Target, ZapA: MNSSHRVKVLGREVHVRSTASPEQVREVEACVNETIVELQESMKAADPQLIAILALLNLAESYLLQSRENSRLERLVQERVSRLISRIDATRKHT
Starting antibody Fv, VH then VL: VH: EVQLVESGPALVKPTQTLTLTCSFSGFSLRGGAAGISWIRQPPGKALEWLALISIGPNSNYITYSSSLKTRLTISKDTSKSQVVLTMTNMDPVDTATYYCARTFPLQLLGFITVTLWGRGTLVTVSS VL: QPVLTQPPSASGTPGQRVTISCSGSSSNIGSGTVSWYQQVPGTAPKLLIYGDNYRQSGVPDRFSGSKSATSASLAISGLQSEDEADYYCAAPDLSGSTQLVFGGGTKLTVL

A model of the two together, with the target as the first chain:
């Protein structure tokens, strides 16, 4: 079911129609706005565009770093599964 | 609003392990913009960065000073709003004021800024 | 041997302009952004300049930062007695795992 959501960032409103729950929309909005507030407090610049750029860079880098760790963990799990399969194959016949 | 408070022993004997705790408040735990660094300063000497840990749920990374890496462990407990630094095999040359500090860390892009410093805690290493 | 090199001292009289240099390499200042910190004796440092040339909130506009190639500079115009402090530059070092490196510090005296 599509519903209308209001998302407010840097004093601007965007209206979004989505099947996402209100809680999912609030979570996205909070993540973005809390990142922006931290930057406004910690790296004050008069230019809202610079704050937005730094927020985008911060969120993108966080995504890329997490994506690399997920890929590493996926490889470790696959290697472990492969070793377990090899142990089963080497010991005896399947039952 | 935003606060950083270091705690730990004022005196440590050589070879002992130092454990320092940073209690922080006023940081968003949903945003990705914050990390905590430990930085030290021997009396009358320059600042030396020790370690960085991300504190938001979107980032899970730790970096250490390359020269001290084997002696350092940094960890976080976000439910307690704490970061802990452990430094092994203390020596009198490690006598310094130790700061916990809020850091904005764009590691891949080389944009790293210490945005807020705690008051520091003096740790003396003496036999 | 410090990674970032600063003069150990600098001085000026009230009203003058003073410049503090910070010299690094392609792996730090040449690859990442510079920040500057002021430390009044007996206190914790505070952020003055980030991103090479942006002033932190509450820092007077007589403080400015600049960068060229592998060197950075902090300029203080209209020098005042309360500017007497230690000044540190810092930059990320990207030659291995990223880490923050500091300069040796410059003690500024206001005559």
């Amino acid at each position: 079911m599509n519903s209308s959501h209001r998302v407010k960032v840097l004093g601007r409103e965007v209206h979004v129609r989505s099947t996402a729950s209100p809680e999912q929309v609030r979570e996205v909005e909070a993540c973005v706005n809390e990142t922006i507030v931290e930057l406004q407090e910690s790296m004050k610049a008069a230019d809202p565009q610079l704050i937005a750029i730094l927020a985008l860079l911060n969120l993108a880098e966080s995504y890329l770093l997490q994506s690399r760790e997920n890929s590493r963990l996926e490889r470790l799990v696959q290697e472990r599964v492969s070793r377990l399969i090899s142990r089963i194959d080497a010991t005896r016949k399947h039952t | 609003e935003v606060q950083l408070v270091e705690s730990g022993p004022a005196l440590v004997k050589p070879t002992q392990t130092l454990t320092l705790t940073c209690s922080f408040s006023g940081f968003s735990l949903r945003g990705g913009a914050a990390g905590i660094s430990w930085i030290r300063q021997p009396p009358g000497k320059a600042l030396e960065w020790l370690a960085l840990i991300s504190i938001g749920p979107n980032s899970n990374y730790i970096t250490y000073s390359s020269s001290l890496k084997t002696r350092l462990t940094i960890s976080k407990d976000t439910s307690k709003s704490q970061v802990v630094l452990t430094m092994t095999n203390m020596d009198p040359v490690d006598t310094a004021t130790y700061y916990c500090a809020r850091t904005f860390p764009l590691q891949l892009l080389g944009f790293i800024t210490v945005t807020l410093w705690g008051r520091g805690t003096l740790v003396t290493v003496s036999s | 041997q410090p990674v970032l090199t600063q003069p150990p001292s600098a001085s000026g009289t009230p009203g003058q302009r003073v410049t503090i240099s910070c010299s690094g390499s392609s792996s730090n200042i040449g690859s990442g952004t510079v920040s500057w910190y002021q430390q009044v004796p007996g206190t914790a440092p505070k952020l003055l300049i980030y991103g090479d040339n942006y002033r932190q909130s509450g820092v007077p506009d007589r403080f400015s930062g600049s960068k060229s190639a592998t060197s950075a500079s902090l300029a203080i115009s209209g020098l005042q007695s309360e500017d007497e402090a230690d000044y540190y530059c810092a930059a990320p070092d990207l030659s291995g795992s990223t880490q923050l490196v500091f300069g040796g510090g410059t003690k500024l005296t206001v005559l």

ZapA is a bacterial cell division protein that associates with FtsZ. The site modelled here is mostly helical, running from A30 to R68 of the target, with a short loop at M43 to A46. It mixes two kinds of surface. Acidic residues (E34, E38, E41, E61) offer charge and hydrogen bonds, while L39, M43, L50, L54, L57 and L65 offer greasy patches.

In the starting model, CDR-H1 lies along E34, T35 and E38, CDR-H3 covers the central leucines, and VL reaches the loop through Y50, Y54, Q56 and S57. Each design below is compared with the template, the best design so far. Numbering runs sequentially along each chain. The structures are predictions, and the effect of every mutation is inferred from a model's confidence in the interface, not from an experiment.

Design 1: VH G31->I/T115->S

Following VH G31->I/T115->S, binding to the target is predicted to be essentially unaltered, so the template stays as it was. In the template, G31 in CDR-H1 only brushes the target's C31, E34 and T35. Isoleucine settles against C31, T35 and L59. In CDR-H3, T115 touches S42 and M43, and serine keeps only S42. Nearby, the backbone hydrogen bonds from G32 to T35 and from A33 to N58 disappear, as does the contact between VH R102 and S42. The added greasy contact at position 31 may simply be offset by these losses.

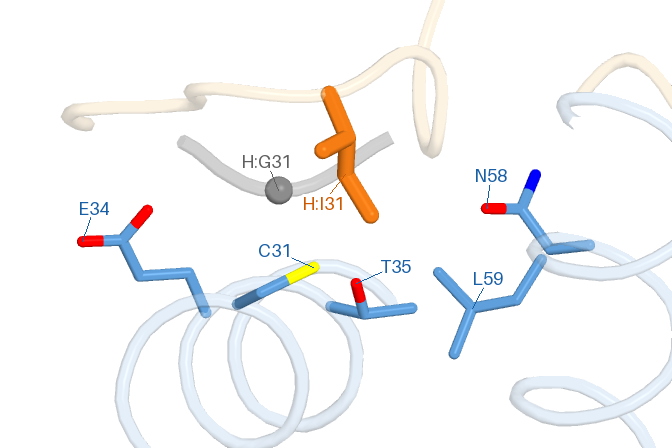
Close-up of VH G31->I, with the old side chain in gray, the new one in orange and target residues C31, E34, T35, N58 and L59 in blue. Throughout, dashed lines are the polar contacts of just the one model drawn; the text follows the consensus of the predictions, so the two can differ.

Design 2: VL Y50->E

The entry for VL Y50->E lists its predicted effect on binding as unfavorable, and the template is kept. Y50 is a framework residue of VL, close to CDR-L2. Its side chain hydrogen-bonds to the backbone of the target's M43 and K44, and it also rests against M43. The model cannot place the glutamate reliably, so no replacement contacts can be read. A likely reason for the loss is that glutamate has no aromatic ring to cover M43, and having K44 nearby does not make up for it.

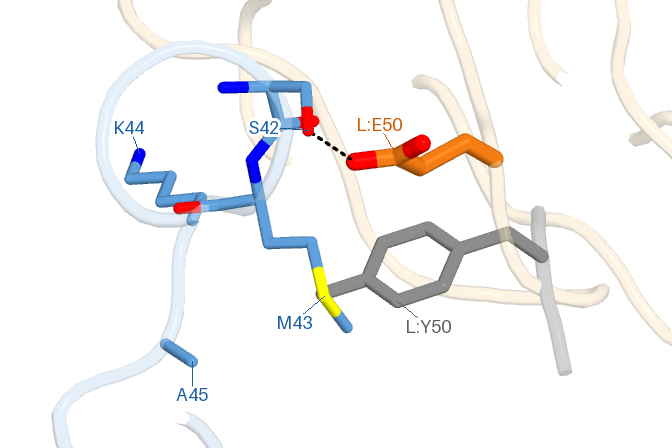
Close-up of VL Y50->E beside target residues S42, M43, K44 and A45.

Design 3: VH N58->S/L106->H

If VH N58->S/L106->H goes ahead, the template is predicted to remain the better binder of the target, by a wide margin. It is retained. N58 in CDR-H2 makes only slight contact with the target's S62 and Q66. L106 in CDR-H3 does much more, sitting against L57, N58 and E61. Neither new side chain has a dependable position in the model. The two mutations are not separated, but L106 has more to lose: histidine is more polar than leucine and probably a poorer match for L57.

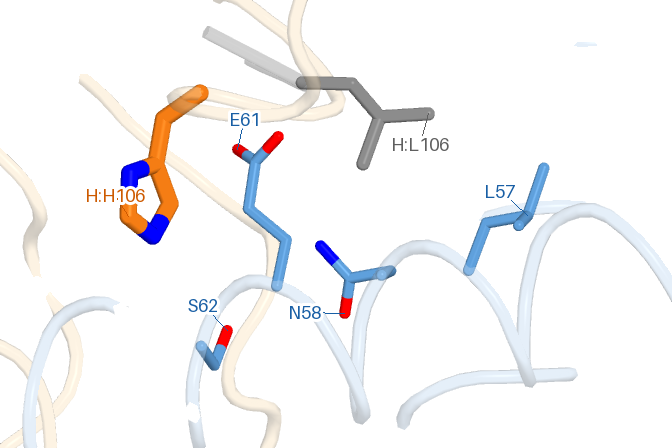
Close-up of VH L106->H, laid onto the template's pose, near target residues L57, N58, E61 and S62.

Design 4: VH G31->L/F111->L

Introduced into the template, VH G31->L/F111->L produces a predicted loss in binding to the target, and neither mutation is carried forward. G31 has only glancing contact with C31, E34 and T35. F111, in CDR-H3, covers M43 and L54 of the target. Neither leucine is placed with confidence. Isoleucine at position 31 was tolerated in design 1, so a bulky aliphatic residue there is not clearly the problem. Losing the larger aromatic surface of F111 is a plausible cause, though this pair cannot prove it.

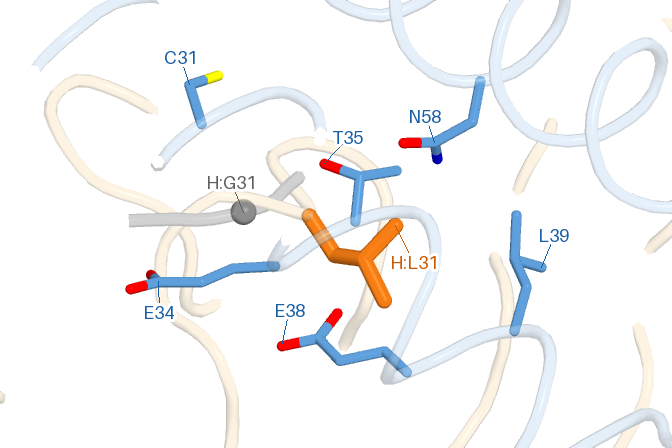
Close-up of VH G31->L, laid onto the template's pose, with target residues C31, E34, T35, E38, L39 and N58.

Design 5: VH T115->V

Following VH T115->V, binding to the target is predicted to be about the same, and the template does not change. Valine keeps the contact with S42 but gives up the one with M43. Around it, the side chain of VH R102 gains hydrogen bonds to S42 and to the backbone of E38, while S28 loses its backbone hydrogen bond to E38. Serine was also tolerated here, in design 1, which suggests that this edge of CDR-H3 accepts small side chains whether polar or not.

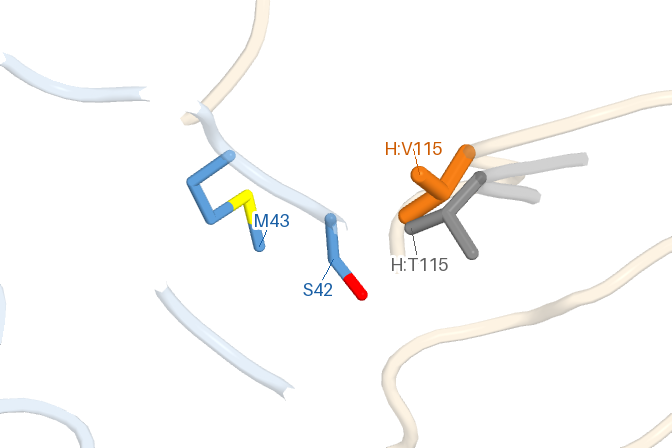
Close-up of VH T115->V with target residues S42 and M43.

Design 6: VH G32->P

The entry for VH G32->P lists its predicted effect on binding as favorable, and this design becomes the template. G32 in CDR-H1 meets the target only through backbone hydrogen bonds to T35 and N58. Proline keeps the one to N58, loses the one to T35, and adds side-chain contact with T35, N58, L59 and S62. Next to it, S28 trades its hydrogen bond to E34 for contact with V37, and L29 gains a backbone hydrogen bond to E34. The gain probably reflects the nonpolar surface that proline brings where glycine has no side chain.

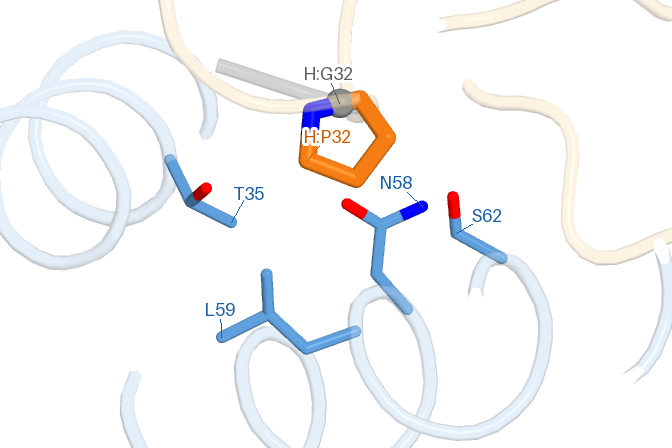
Close-up of VH G32->P with target residues T35, N58, L59 and S62.

Design 7: VH Q107->I

If VH Q107->I goes ahead, the template is expected to be outperformed as a binder of the target. The mutation is therefore adopted. Q107 in CDR-H3 reaches the target through a backbone hydrogen bond to E61, and isoleucine keeps exactly that bond without adding a side-chain contact of its own. The changes are at its neighbors: VH A33 now touches T35, and VH L108 reaches L64. These small additions fit the result but do not fully explain it.

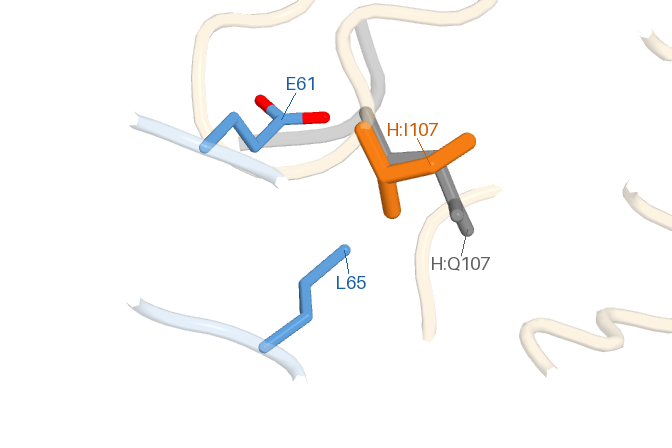
Close-up of VH Q107->I near target residues E61 and L65.

Design 8: VH L109->F

Introduced into the template, VH L109->F produces no predicted net change in binding to the target, so leucine stays. L109 in CDR-H3 lies against L57 and makes a backbone hydrogen bond to E61. Phenylalanine does both as well. Both side chains are large and hydrophobic, which probably explains why L57 accepts either.

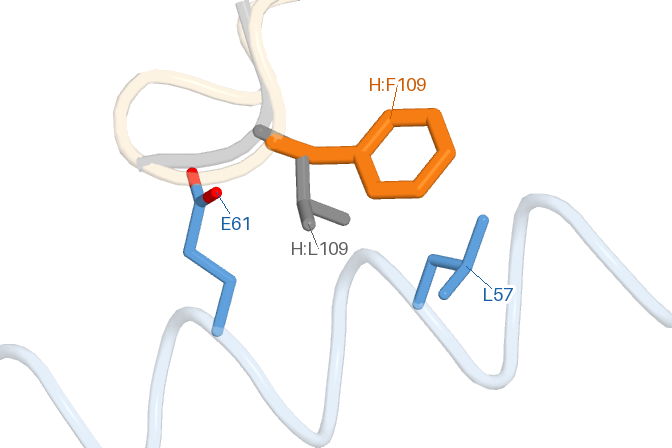
Close-up of VH L109->F with target residues L57 and E61.

Design 9: VH S28->R/L109->F

Following VH S28->R/L109->F, binding to the target is again predicted to be roughly unaltered, and the template is kept. In CDR-H1, S28 lies against E34, V37 and E38 and makes a backbone hydrogen bond to E38. Arginine preserves all of this and adds a salt bridge with E41. F109 repeats the contacts of L109, while VH A34 loses its contact with E38. Arginine's positive charge suits this acidic stretch, yet the extra salt bridge brings no visible benefit in this pairing.

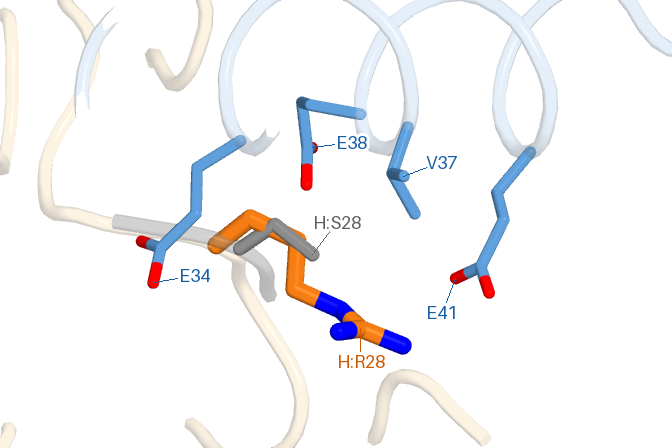
Close-up of VH S28->R among target residues E34, V37, E38 and E41.

Design 10: VH L106->Y/F111->N

The entry for VH L106->Y/F111->N lists its predicted effect on binding as strongly unfavorable, and the template stands. Both positions belong to the greasy center of CDR-H3: L106 sits against L57, N58 and E61, and F111 against L54. The model gives neither new side chain a trustworthy position. Asparagine is polar and a poor substitute for phenylalanine beside L54, while tyrosine has a different shape from leucine. How much each contributes is unknown.

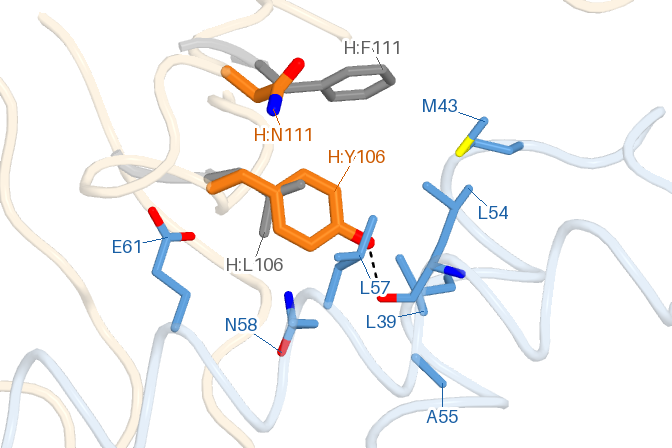
Close-up of VH L106->Y/F111->N with target residues L39, M43, L54, A55, L57, N58 and E61.

Design 11: VH G31->S/F111->M

If VH G31->S/F111->M goes ahead, the template is predicted to remain the better binder of the target, and it is kept. Serine at position 31 contacts E34 and T35 and hydrogen-bonds to T35, more than glycine manages. Methionine at 111 still reaches L54. Elsewhere, S28 gains a hydrogen bond to E34 but loses contact with V37 and E38, and L29 loses its backbone hydrogen bond to E34. The new polar contacts apparently do not repay these losses, and the pair leaves open which mutation is responsible.

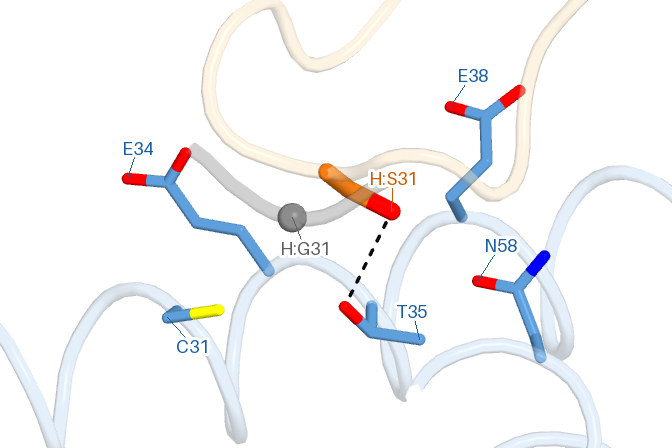
Close-up of VH G31->S with target residues C31, E34, T35, E38 and N58.

Design 12: VH S28->R/T113->V

Introduced into the template, VH S28->R/T113->V produces no net change in predicted binding to the target, and neither mutation is kept. R28 again adds a salt bridge with E41 to the contacts serine already makes. T113 in CDR-H3 touches M43, and valine, similar in size, does the same. VH L108 loses its contact with L64, which may cancel any small benefit from the new charge pair.

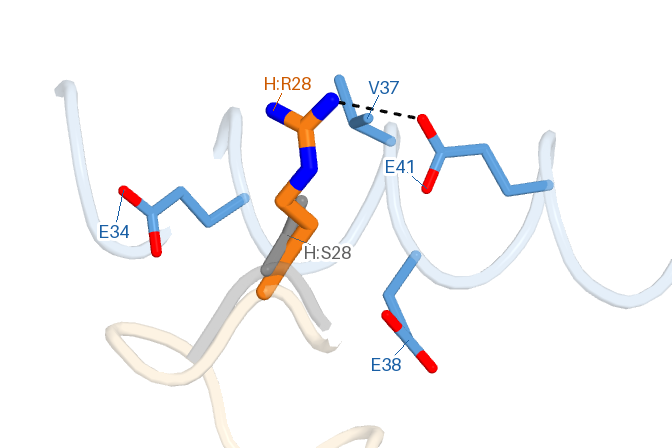
Close-up of VH S28->R, here paired with T113->V, beside target residues E34, V37, E38 and E41.

Design 13: VL Y50->D/S57->P

Following VL Y50->D/S57->P, binding to the target is predicted to be greatly reduced, and the template is retained. Y50 covers M43 in the current model, and S57 in CDR-L2 touches K44. Neither replacement is positioned reliably. Aspartate, like the glutamate of design 2, is acidic and has no ring to lay over M43, so it probably contributes to the loss. The share due to proline at 57 cannot be separated.

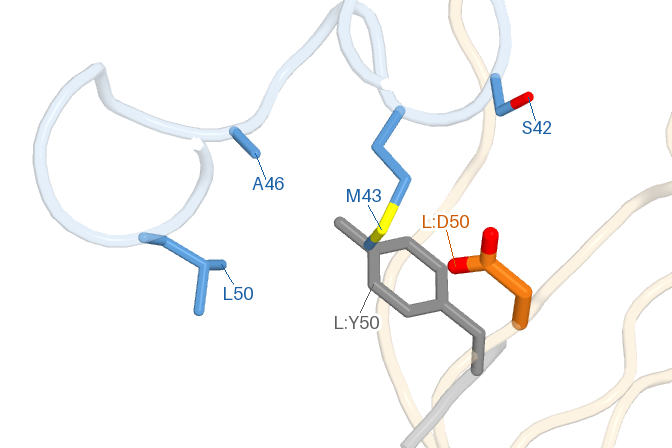
Close-up of VL Y50->D near target residues S42, M43, A46 and L50.

Design 14: VH S28->R/G35->H

The entry for VH S28->R/G35->H lists its predicted effect on binding as favorable, and both mutations enter the template. R28 makes the same salt bridge with E41 as before. Position 35, also in CDR-H1, has no steady contact with the target as either glycine or histidine. Some contacts even vanish: P32 no longer touches T35 or N58, and A33 no longer touches T35. The contacts do not explain the gain. S28->R changed little in two other pairings, so histidine may help indirectly, but it is never tested alone.

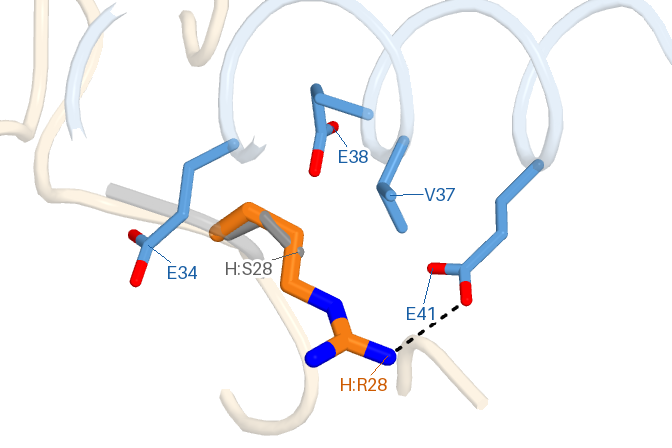
Close-up of VH S28->R, here paired with G35->H, with target residues E34, V37, E38 and E41.

Design 15: VH R28->S/R30->T

If VH R28->S/R30->T goes ahead, the template is expected to remain the better binder of the target, so both arginines stay. R28 forms a salt bridge with E41, and R30 forms one with E34. Serine and threonine keep the surrounding contacts, and T30 still hydrogen-bonds to E34, but both charge pairs are gone. VH R102 partly compensates with a salt bridge to E38 and a hydrogen bond to the backbone of E41. Removing two positive charges from an acidic surface is the likely cost, without showing which matters more.

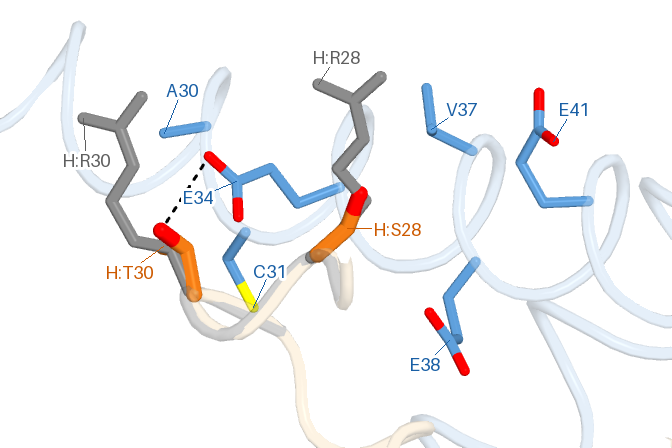
Close-up of VH R28->S/R30->T with target residues A30, C31, E34, V37, E38 and E41.

The best design

The overall best is the template set by design 14. It differs from the start by VH S28->R/G32->P/G35->H/Q107->I, and is predicted to bind far better, with moderate confidence in the modelled interface.

Best design, VH then VL: VH: EVQLVESGPALVKPTQTLTLTCSFSGFRLRGPAAHISWIRQPPGKALEWLALISIGPNSNYITYSSSLKTRLTISKDTSKSQVVLTMTNMDPVDTATYYCARTFPLILLGFITVTLWGRGTLVTVSS VL: QPVLTQPPSASGTPGQRVTISCSGSSSNIGSGTVSWYQQVPGTAPKLLIYGDNYRQSGVPDRFSGSKSATSASLAISGLQSEDEADYYCAAPDLSGSTQLVFGGGTKLTVL

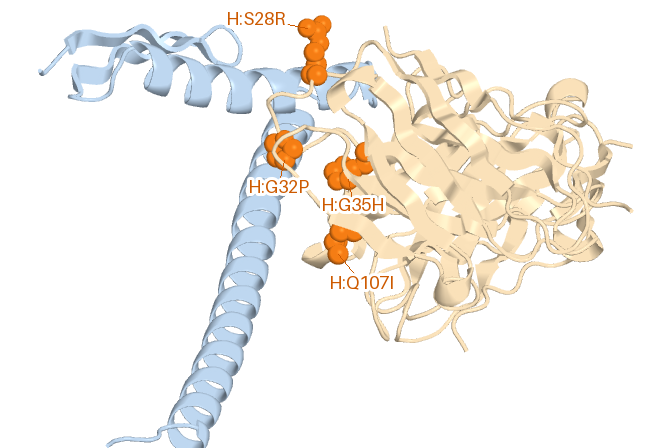
The whole modelled complex, with ZapA in pale blue, the antibody in pale orange and the side chains that differ from the start as orange spheres.

What this site wants from a binder

The predictions favor a hydrophobic CDR-H3 over the target's central leucines. L106 and F111 look best left alone: every design that changes either one is predicted to be worse, though always alongside a second mutation. Position 109 needs a large hydrophobic side chain, and leucine and phenylalanine serve equally. Isoleucine at 107 is favored for reasons the contacts leave partly open. Positions 113 and 115 are more forgiving of small side chains.

In CDR-H1, proline at 32 is favored on its own evidence. Positive charge at 28 and 30 suits E34 and E41, but arginine at 28 helps only in the pairing with histidine at 35, and position 30 is never tested alone. Filling position 31 has shown no benefit, although its partners cloud that reading.

On VL, the predictions favor keeping an aromatic residue at 50 to cover M43, and avoiding an acidic one there. Polar replacements in the greasy center of CDR-H3 are also best avoided. A new salt bridge at the rim should not be counted on to improve binding by itself.